# Recognizing a mixed surface on a MarR family protein

Burying a nonpolar surface is usually favorable, but burying a charge or a backbone polar group is costly unless it finds a partner. This site on a MarR family protein from Methanoregulaceae presents all of these together, with hydrophobic side chains set among strands, arginines and aspartates. The binder that must accommodate them is a helical miniprotein of 68 residues.

Target sequence: MDPGSAEVRLSDLCKTPARVALLRTVLEHPTMSVSAIAARHGVTRGMVSRYLSMLEAEGILARDGRGYRLVESPSVVAIRRLLNILILTQTIHLPDWAWGIGVYGSWGRGTNTEGSDLDLWVAAQEVPPAEEMGRLRMTIRNAVHSDVHILLLTPERIQQIREKDLPFYESLVGSMITIRGESFVHT

Starting binder: MISAEKLKEFFREKFPNASEEDIEFLAASFAGIESKEEALREARKLFHYSFKGSEFTLEEVIEYLKSL

Predicted complex (target, then binder):
Amino acid sequence: MDPGSAEVRLSDLCKTPARVALLRTVLEHPTMSVSAIAARHGVTRGMVSRYLSMLEAEGILARDGRGYRLVESPSVVAIRRLLNILILTQTIHLPDWAWGIGVYGSWGRGTNTEGSDLDLWVAAQEVPPAEEMGRLRMTIRNAVHSDVHILLLTPERIQQIREKDLPFYESLVGSMITIRGESFVHT
Amino acid sequence: MISAEKLKEFFREKFPNASEEDIEFLAASFAGIESKEEALREARKLFHYSFKGSEFTLEEVIEYLKSL
């Protein structure tokens, strides 16, 4: 692939905050109508229609009758992963009791679907008060509108996962993204 | 749903040989969960851990959560 050509088309897809917002909606709700998208974003149907045609030209969408379907590809996975990072960065703040927090699983890989749970990891030296975990879970659930699962990682629990379930440990490391603070792999 | 303190109370009663550290870890893991179904999914993720000095299993935790 010609790197200059790919960078130019990516620039067009994400040229404005409005386009990034449209892209996020399309990836999250690929069957939503032009009218519904336009209403949701307070933009004209013409703008939405042109943007969807651009996504079709890039191979992100394909025609499916009068509408579109999402074409899962490495590029779509990478874009979804990026948008996941952006939303989580806006939502997640590092708790005082933790030294790292991030995502893993399908949201970390960019393969999440509309019904996917958000898998978070939180690294801390010691188990925090349960109230603090509850507050964290609820804050993030309310912001992303998804069930939130938190993998609480103390040094002891990290070692237990590595020893007890190495395949899970490897999958975790392979999909994880650090959103705030430090990764638990390099400490 | 069930408060963190009520979960600790239950786990101490049900698993009297469990360490306080394990009890606190379990309570923290379930804090803020609002439904039985969500709690059961969270419980299944616990199989990635070992609970040293405990005489309970993931199956026992799941059975308790089903009884709520």
């Amino acid at each position: 692939m010609d790197p200059g050509s790919a960078e130019v088309r990516l620039s067009d897809l994400c040229k404005t905050p409005a386009r990034v917002a449209l892209l996020r909606t399309v990836l999250e709700h690929p069957t939503m109508s032009v009218s519904a998208i336009a209403a949701r974003h307070g933009v004209t149907r013409g703008m939405v229609s042109r943007y969807l045609s651009m996504l079709e030209a890039e191979g992100i969408l394909a025609r499916d009758g009068r509408g579109y379907r999402l074409v899962e590809s490495p590029s779509v996975v990478a874009i979804r992963r990026l948008l996941n990072i952006l939303i989580l960065t806006q939502t997640i703040h590092l708790p005082d009791w933790a030294w790292g927090i991030g995502v893993y699983g399908s949201w970390g890989r960019g393969t999440n679907t509309e019904g996917s749970d958000l898998d978070l990891w939180v690294a801390a030296q010691e188990v925090p008060p349960a109230e603090e975990m509850g507050r964290l879970r609820m804050t993030i659930r309310n912001a992303v509108h998804s069930d939130v699962h938190i993998l609480l990682l103390t040094p002891e629990r990290i070692q237990q996962i590595r020893e007890k379930d190495l395949p899970f440990y490897e999958s975790l490391v392979g999909s994880m993204i650090t959103i705030r603070g430090e990764s638990f792999v390099h400490t | 749903m069930i408060s963190a303190e009520k979960l600790k109370e239950f786990f101490r009663e049900k698993f009297p040989n469990a360490s306080e550290e394990d009890i606190e870890f379990l309570a923290a893991s379930f804090a803020g969960i609002e439904s039985k179904e969500e709690a059961l999914r969270e419980a299944r993720k616990l199989f990635h851990y070992s609970f040293k000095g405990s005489e309970f299993t993931l199956e026992e935790v799941i059975e308790y959560l089903k009884s709520l």

All structures and outcomes here are computed from models of the interface, not measured. Residues numbered above 100 belong to the target, and lower numbers to the binder. Each mutant is made from, and compared with, the working design, the best sequence up to that point.

## Helix 2 and the patch around Val127

The first mutant is F25W+K52A. Phe25, on helix 2, rests against the target's Val127, Leu152 and Arg157, while Lys52, in the loop after helix 3, has no lasting contact. Predicted affinity improves, and the mutant becomes the working design. Trp25 keeps the same neighbors and adds a hydrogen bond to the backbone of Leu152, whereas Ala52 only grazes Gln160. The indole, a nonpolar ring with an NH donor, is the likelier source of the gain, though neither mutation is tested alone.

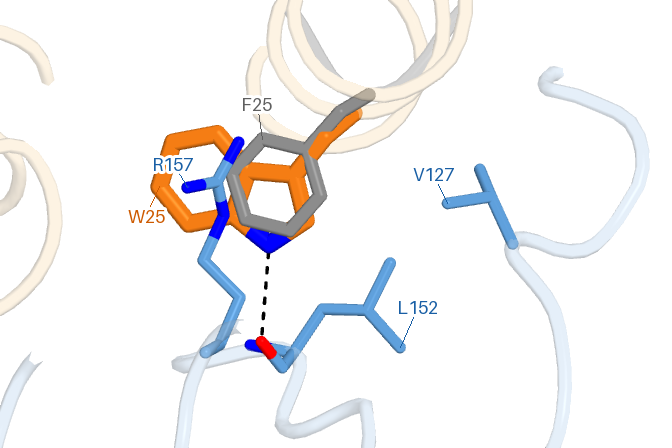
F25W beside Val127, Leu152 and Arg157, with the old side chain in gray, the new one in orange and target residues in blue. Each close-up shows one of several predicted models, with close polar atoms joined by dashes; a bond that most other predictions lack is treated as absent in the text.

In A28T+Y49R, Ala28 of helix 2 starts against Met133, and Tyr49 of helix 3 against Phe168. The mutant is predicted to bind about as well as the working design, which stays. Thr28 extends to Val127 and Pro128, and Arg49 still lies against Phe168. The wider contact brings no evident net benefit.

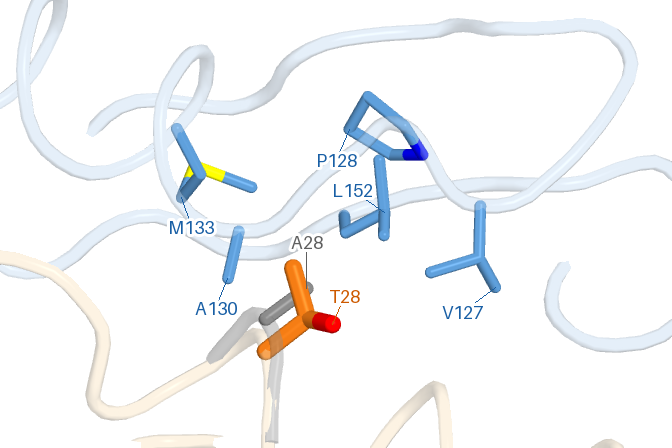
A28T with target Val127, Pro128, Ala130, Met133 and Leu152.

E24R+W25Y+Y49R+S50G alters Glu24, which touches Val127, Trp25 in its patch, Tyr49 at Phe168, and the loop residue Ser50, which has no steady partner. These mutations yield an equivalent binder in the model and are not kept. Tyr25 preserves the bond to the Leu152 backbone and adds one to Arg157. Arg49 pairs with Asp119 and bonds to Tyr104, and the Gly50 backbone bonds to Arg157 and Asp165. However, Arg24 hardly reaches Val127, and the binder's Asp22 loses its salt bridge to Arg157, so gains and losses may cancel.

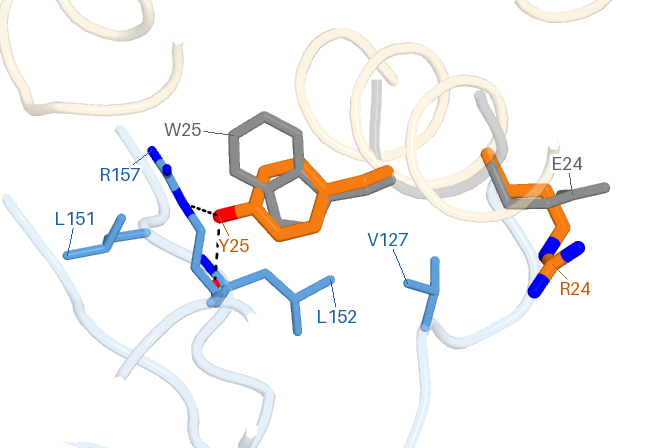
W25Y and E24R with target Val127, Leu151, Leu152 and Arg157.

W25D+A31Q+R41S+Y49W changes Trp25 and Tyr49 along with Arg41, which pairs with Asp147, and Ala31, a loop residue that nestles against Ala130 and Met133 and bonds through its backbone to Arg137. Against the working design, predicted binding is far weaker, and the mutant is set aside. No reliable bound arrangement emerges. A carboxylate in the nonpolar patch is a plausible cause, but the other mutations may contribute.

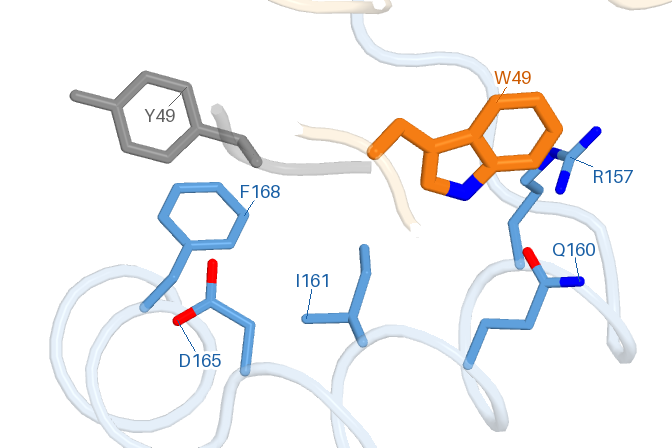
Y49W, laid onto the earlier design's pose, with target Arg157, Gln160, Ile161, Asp165 and Phe168.

## Helix 3 and the surface around Phe168

A28T+K45F+Y49R+F51L revisits Ala28 at Met133 and Tyr49 at Phe168. It also replaces Lys45, which pairs with Asp119 and lies along His149, and Phe51, which leans on Arg157. In a word, the prediction is better, and all four mutations enter the working design.

Phe45 trades the salt bridge for contact with both His149 and Phe168. Arg49 pairs with Asp165 while staying against Phe168, and Thr28 again reaches Val127 and Pro128. Leu51 meets Ile161, and its backbone bonds to Arg157 and Gln160. Since A28T+Y49R was neutral, the gain probably requires K45F, F51L or both, perhaps by joining up nonpolar contacts around Phe168 and Ile161.

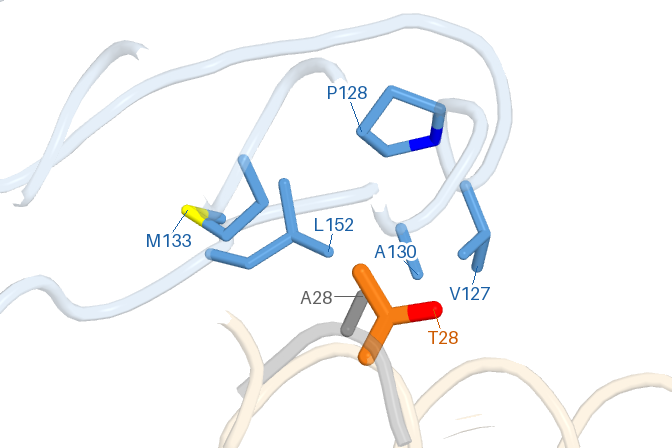
A28T with target Val127, Pro128, Ala130, Met133 and Leu152.

## The edge at Ala130 and Met133

A31M+A52T enlarges Ala31, beside Ala130 and Met133, and Ala52, which has no steady contact. Predicted affinity declines, and the working design stands. Met31 retains the alanine's partners, including the backbone bond to Arg137, and Thr52 merely brushes Arg157 and Gln160. The contacts do not explain the decline.

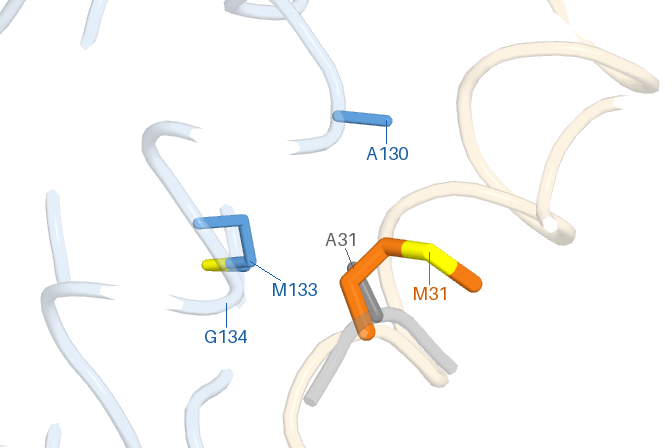
A31M with target Ala130, Met133 and Gly134.

T28Y+A31S changes Thr28, which sits against Val127, Pro128 and Met133, together with Ala31 at Ala130 and Met133. This mutant is expected to bind far worse and is dropped. The model cannot place it with confidence. Tyrosine may be too bulky here, or serine may put a hydroxyl against nonpolar neighbors.

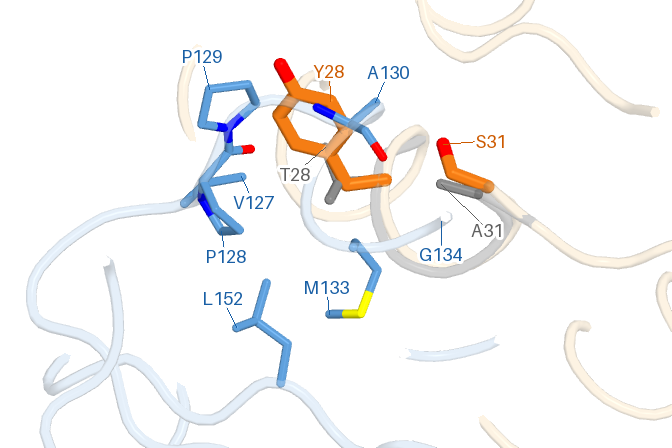
T28Y and A31S, laid onto the earlier design's pose, with target Val127, Pro128, Pro129, Ala130, Met133, Gly134 and Leu152.

## Between the Leu152 strand and Asp165

W25F+R49Y restores two starting residues in place of Trp25, bonded to the Leu152 backbone, and Arg49, paired with Asp165. The pair yields a much looser predicted binder and is not kept. Both rings retain the nonpolar contacts, and Phe45 even gains Leu151, but the hydrogen bond and salt bridge disappear. Packing alone apparently cannot replace them, although their separate shares are unknown.

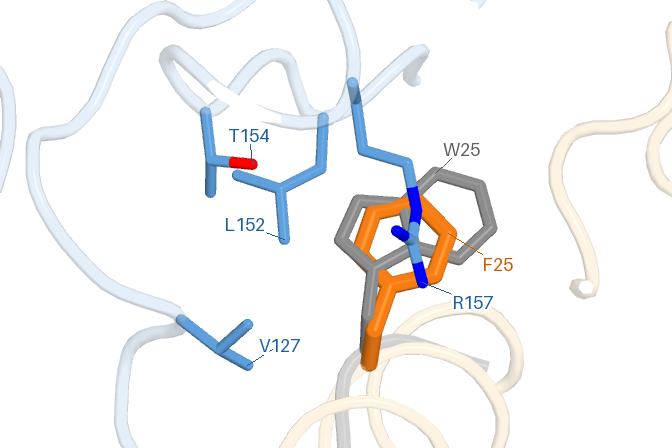
W25F with target Val127, Leu152, Thr154 and Arg157.

W25Q+R49K puts flexible polar side chains at the same positions, replacing the indole at Leu152 and the guanidinium at Asp165. Computed binding is far weaker than for the working design, which remains. Gln25 touches Val127 and Leu152 but bonds to Thr154 instead of the Leu152 backbone, and Thr28 loses Pro128. Lys49 reaches Phe168 without pairing with Asp165. Having a donor and a positive charge seems insufficient without the shapes that position them.

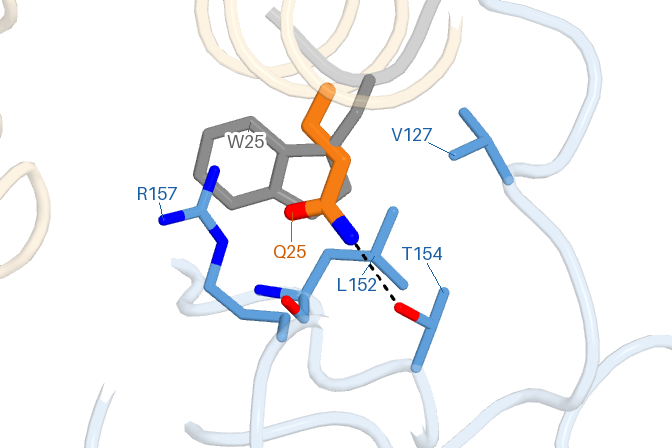
W25Q with target Val127, Leu152, Thr154 and Arg157.

F11L+T28V changes Phe11, on helix 1 with no steady target contact, and Thr28, at Val127, Pro128 and Met133. The predicted effect is neutral, so the working design is unchanged. Leu11 stays out of the interface, and Val28 keeps the threonine's neighbors while adding Ala130. The two side chains have similar shapes, which suggests that the hydroxyl is dispensable.

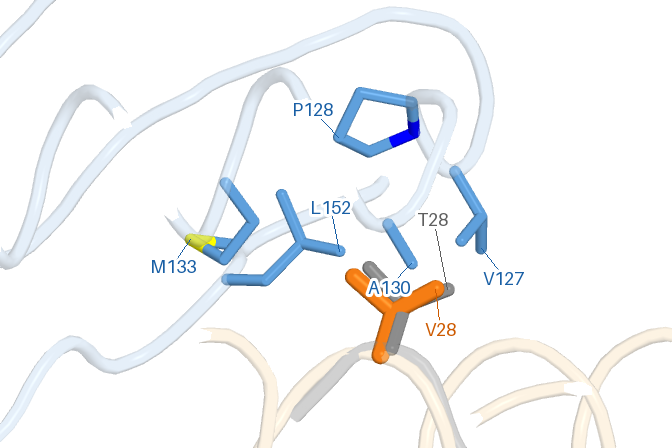
T28V with target Val127, Pro128, Ala130, Met133 and Leu152.

E21S+W25F+R49Y+L51F replaces Glu21, close to the like-charged Glu156, and reverts Trp25 at Leu152, Arg49 at Asp165 and Leu51 at Ile161. Predicted affinity falls steeply, and the mutant is discarded. Ser21 turns a likely repulsion into a hydrogen bond with Glu156. But the Leu152 bond and Asp165 bridge vanish again, and Phe51 only leans on Arg157, without the leucine's backbone bonds. Relief at the periphery appears unable to offset these losses.

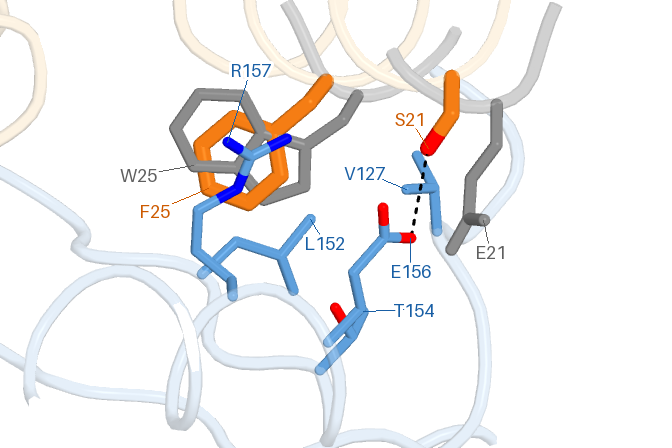
W25F and E21S with target Val127, Leu152, Thr154, Glu156 and Arg157.

## The charged rim and the loop at Gln160

R41Y+L51R replaces Arg41, the helix 3 partner of Asp147, and Leu51, which contacts Ile161 and bonds to Arg157 and Gln160. The mutant is predicted to bind much worse and is not adopted. Tyr41 settles against His149 with no salt bridge, and Arg51 finds no lasting partner. Either loss could matter, and a cation may be unwelcome so near Arg157.

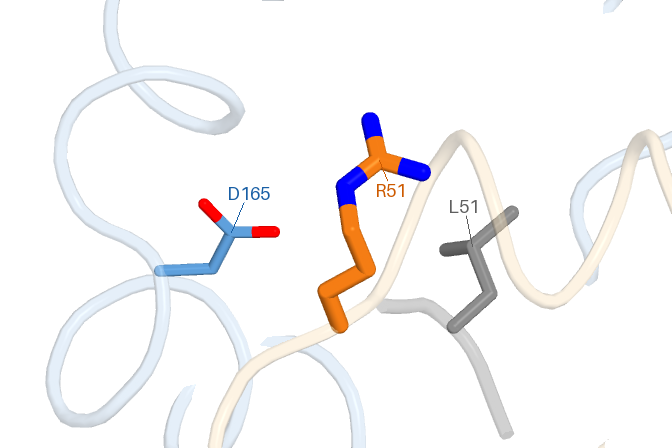
L51R near target Asp165, with the old binder laid onto the new pose.

E38K+G53S reverses the charge of Glu38, on helix 3 and paired with Arg141, and replaces Gly53, which grazes Gln160. The changes yield a tighter predicted binder, which becomes the working design. Lys38 joins Arg41 in pairing with Asp147, while the binder's Glu34 now lies against Arg141, albeit near Asp147 too. Ser53 has no steady contact. Better charge matching is the likely explanation, though an effect of serine on the loop cannot be excluded.

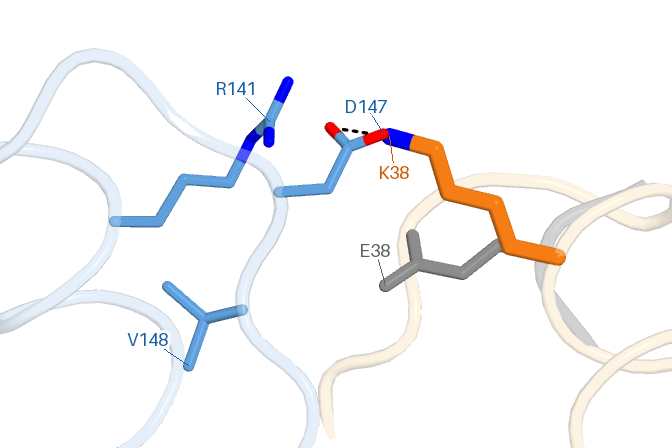
E38K with target Arg141, Asp147 and Val148.

W25Y+G32A+E42Q+L51R alters Trp25 at Leu152, Gly32 at the fringe of Gly134 and Arg137, Glu42 with its hydrogen bond to His149, and Leu51 at Ile161. Modelled binding is far weaker, and the working design stays. No dependable docking is found. Tyr25 was tolerated in an earlier combination, whereas Arg51 has already accompanied a large loss. Suspicion therefore falls on L51R, without clearing the others.

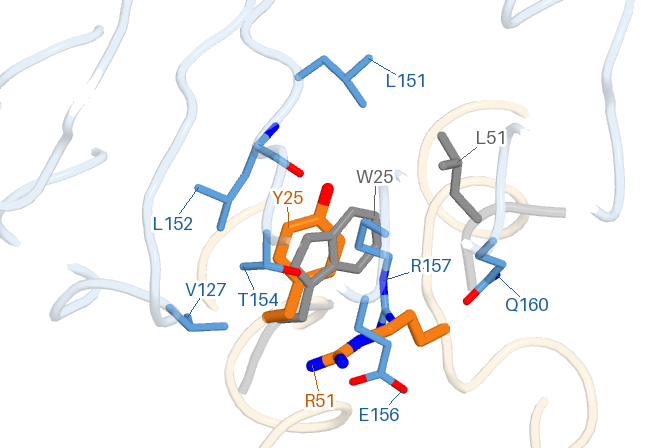
L51R and W25Y, laid onto the earlier design's pose, with target Val127, Leu151, Leu152, Thr154, Glu156, Arg157 and Gln160.

D22T+K38N neutralizes Asp22, paired with Arg157 but close to Glu156, and Lys38, paired with Asp147. The prediction, in short, is worse, and neither mutation is kept. Thr22 hydrogen-bonds to Arg157, and the binder's Glu21 takes over the salt bridge, but Asn38 scarcely reaches Asp147. That uncompensated loss may be the more important one.

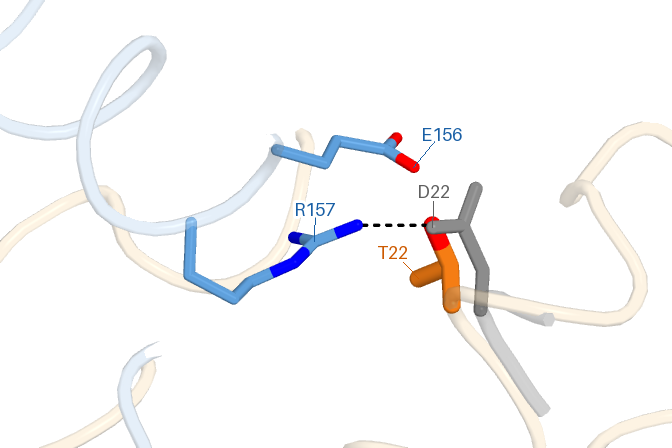
D22T with target Glu156 and Arg157.

I33L+E34K+E42Q+L51E changes the loop residues Ile33, against Arg137, and Glu34, paired with Arg141, along with Glu42 at His149 and Leu51 at Ile161. Predicted affinity drops sharply, leaving the working design in place. Leu33 keeps its contact, but Lys34 leaves Arg141 for Met138, and Gln42 bonds to the Ile150 backbone instead of His149. Glu51 only skims Lys164, and Ser50 loses its backbone bond to Gln160. Either charge thus appears to disengage the loop at position 51, though the other losses may also count.

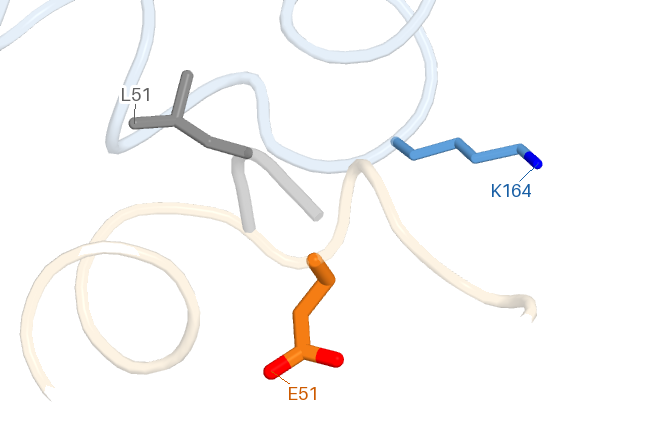
L51E near target Lys164, with the old binder laid onto the new pose.

## The interface as a whole

The best design carries F25W+A28T+E38K+K45F+Y49R+F51L+K52A+G53S. Its interface is modelled with confidence, and it is predicted to bind far better than the starting sequence.

Final binder: MISAEKLKEFFREKFPNASEEDIEWLATSFAGIESKEKALREARFLFHRSLASSEFTLEEVIEYLKSL

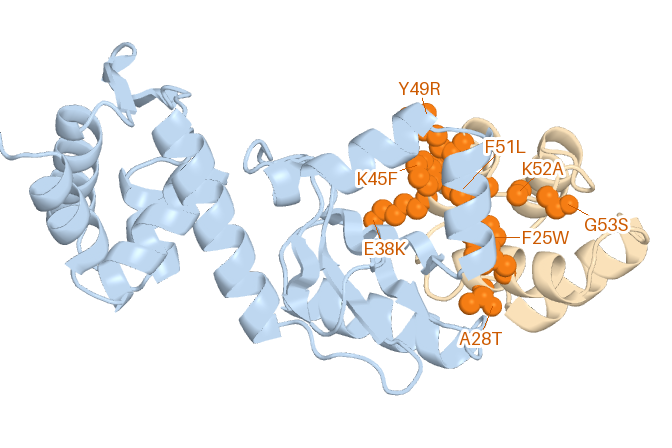
The final complex, with the target in pale blue, the binder in pale orange and side chains that differ from the start as orange spheres.

Because the mutations come in groups, preferences at single positions remain inferences. The predictions favor an aromatic hydrogen-bond donor at binder position 25, such as tryptophan, to cover Val127 and reach the Leu152 backbone. Beside it, they favor compact residues at the Met133 edge: threonine or valine at 28 and alanine at 31.

Across the site, the favored combination is Phe45 against His149 and Phe168, Arg49 spanning Phe168 and Asp165, and Leu51 against Ile161 with its backbone bonded to the target. At the rim, positive charges at 38 and 41 suit Asp147, while acidic residues at 34 and 22 complement Arg141 and Arg157.

The predictions argue against a charge at 51, added bulk at 31, a tyrosine at 28, and giving up the polar bonds of 25 and 49 together. Overall, they favor side chains that cover this target's nonpolar surface while supplying a well-placed partner for the polar groups beside it.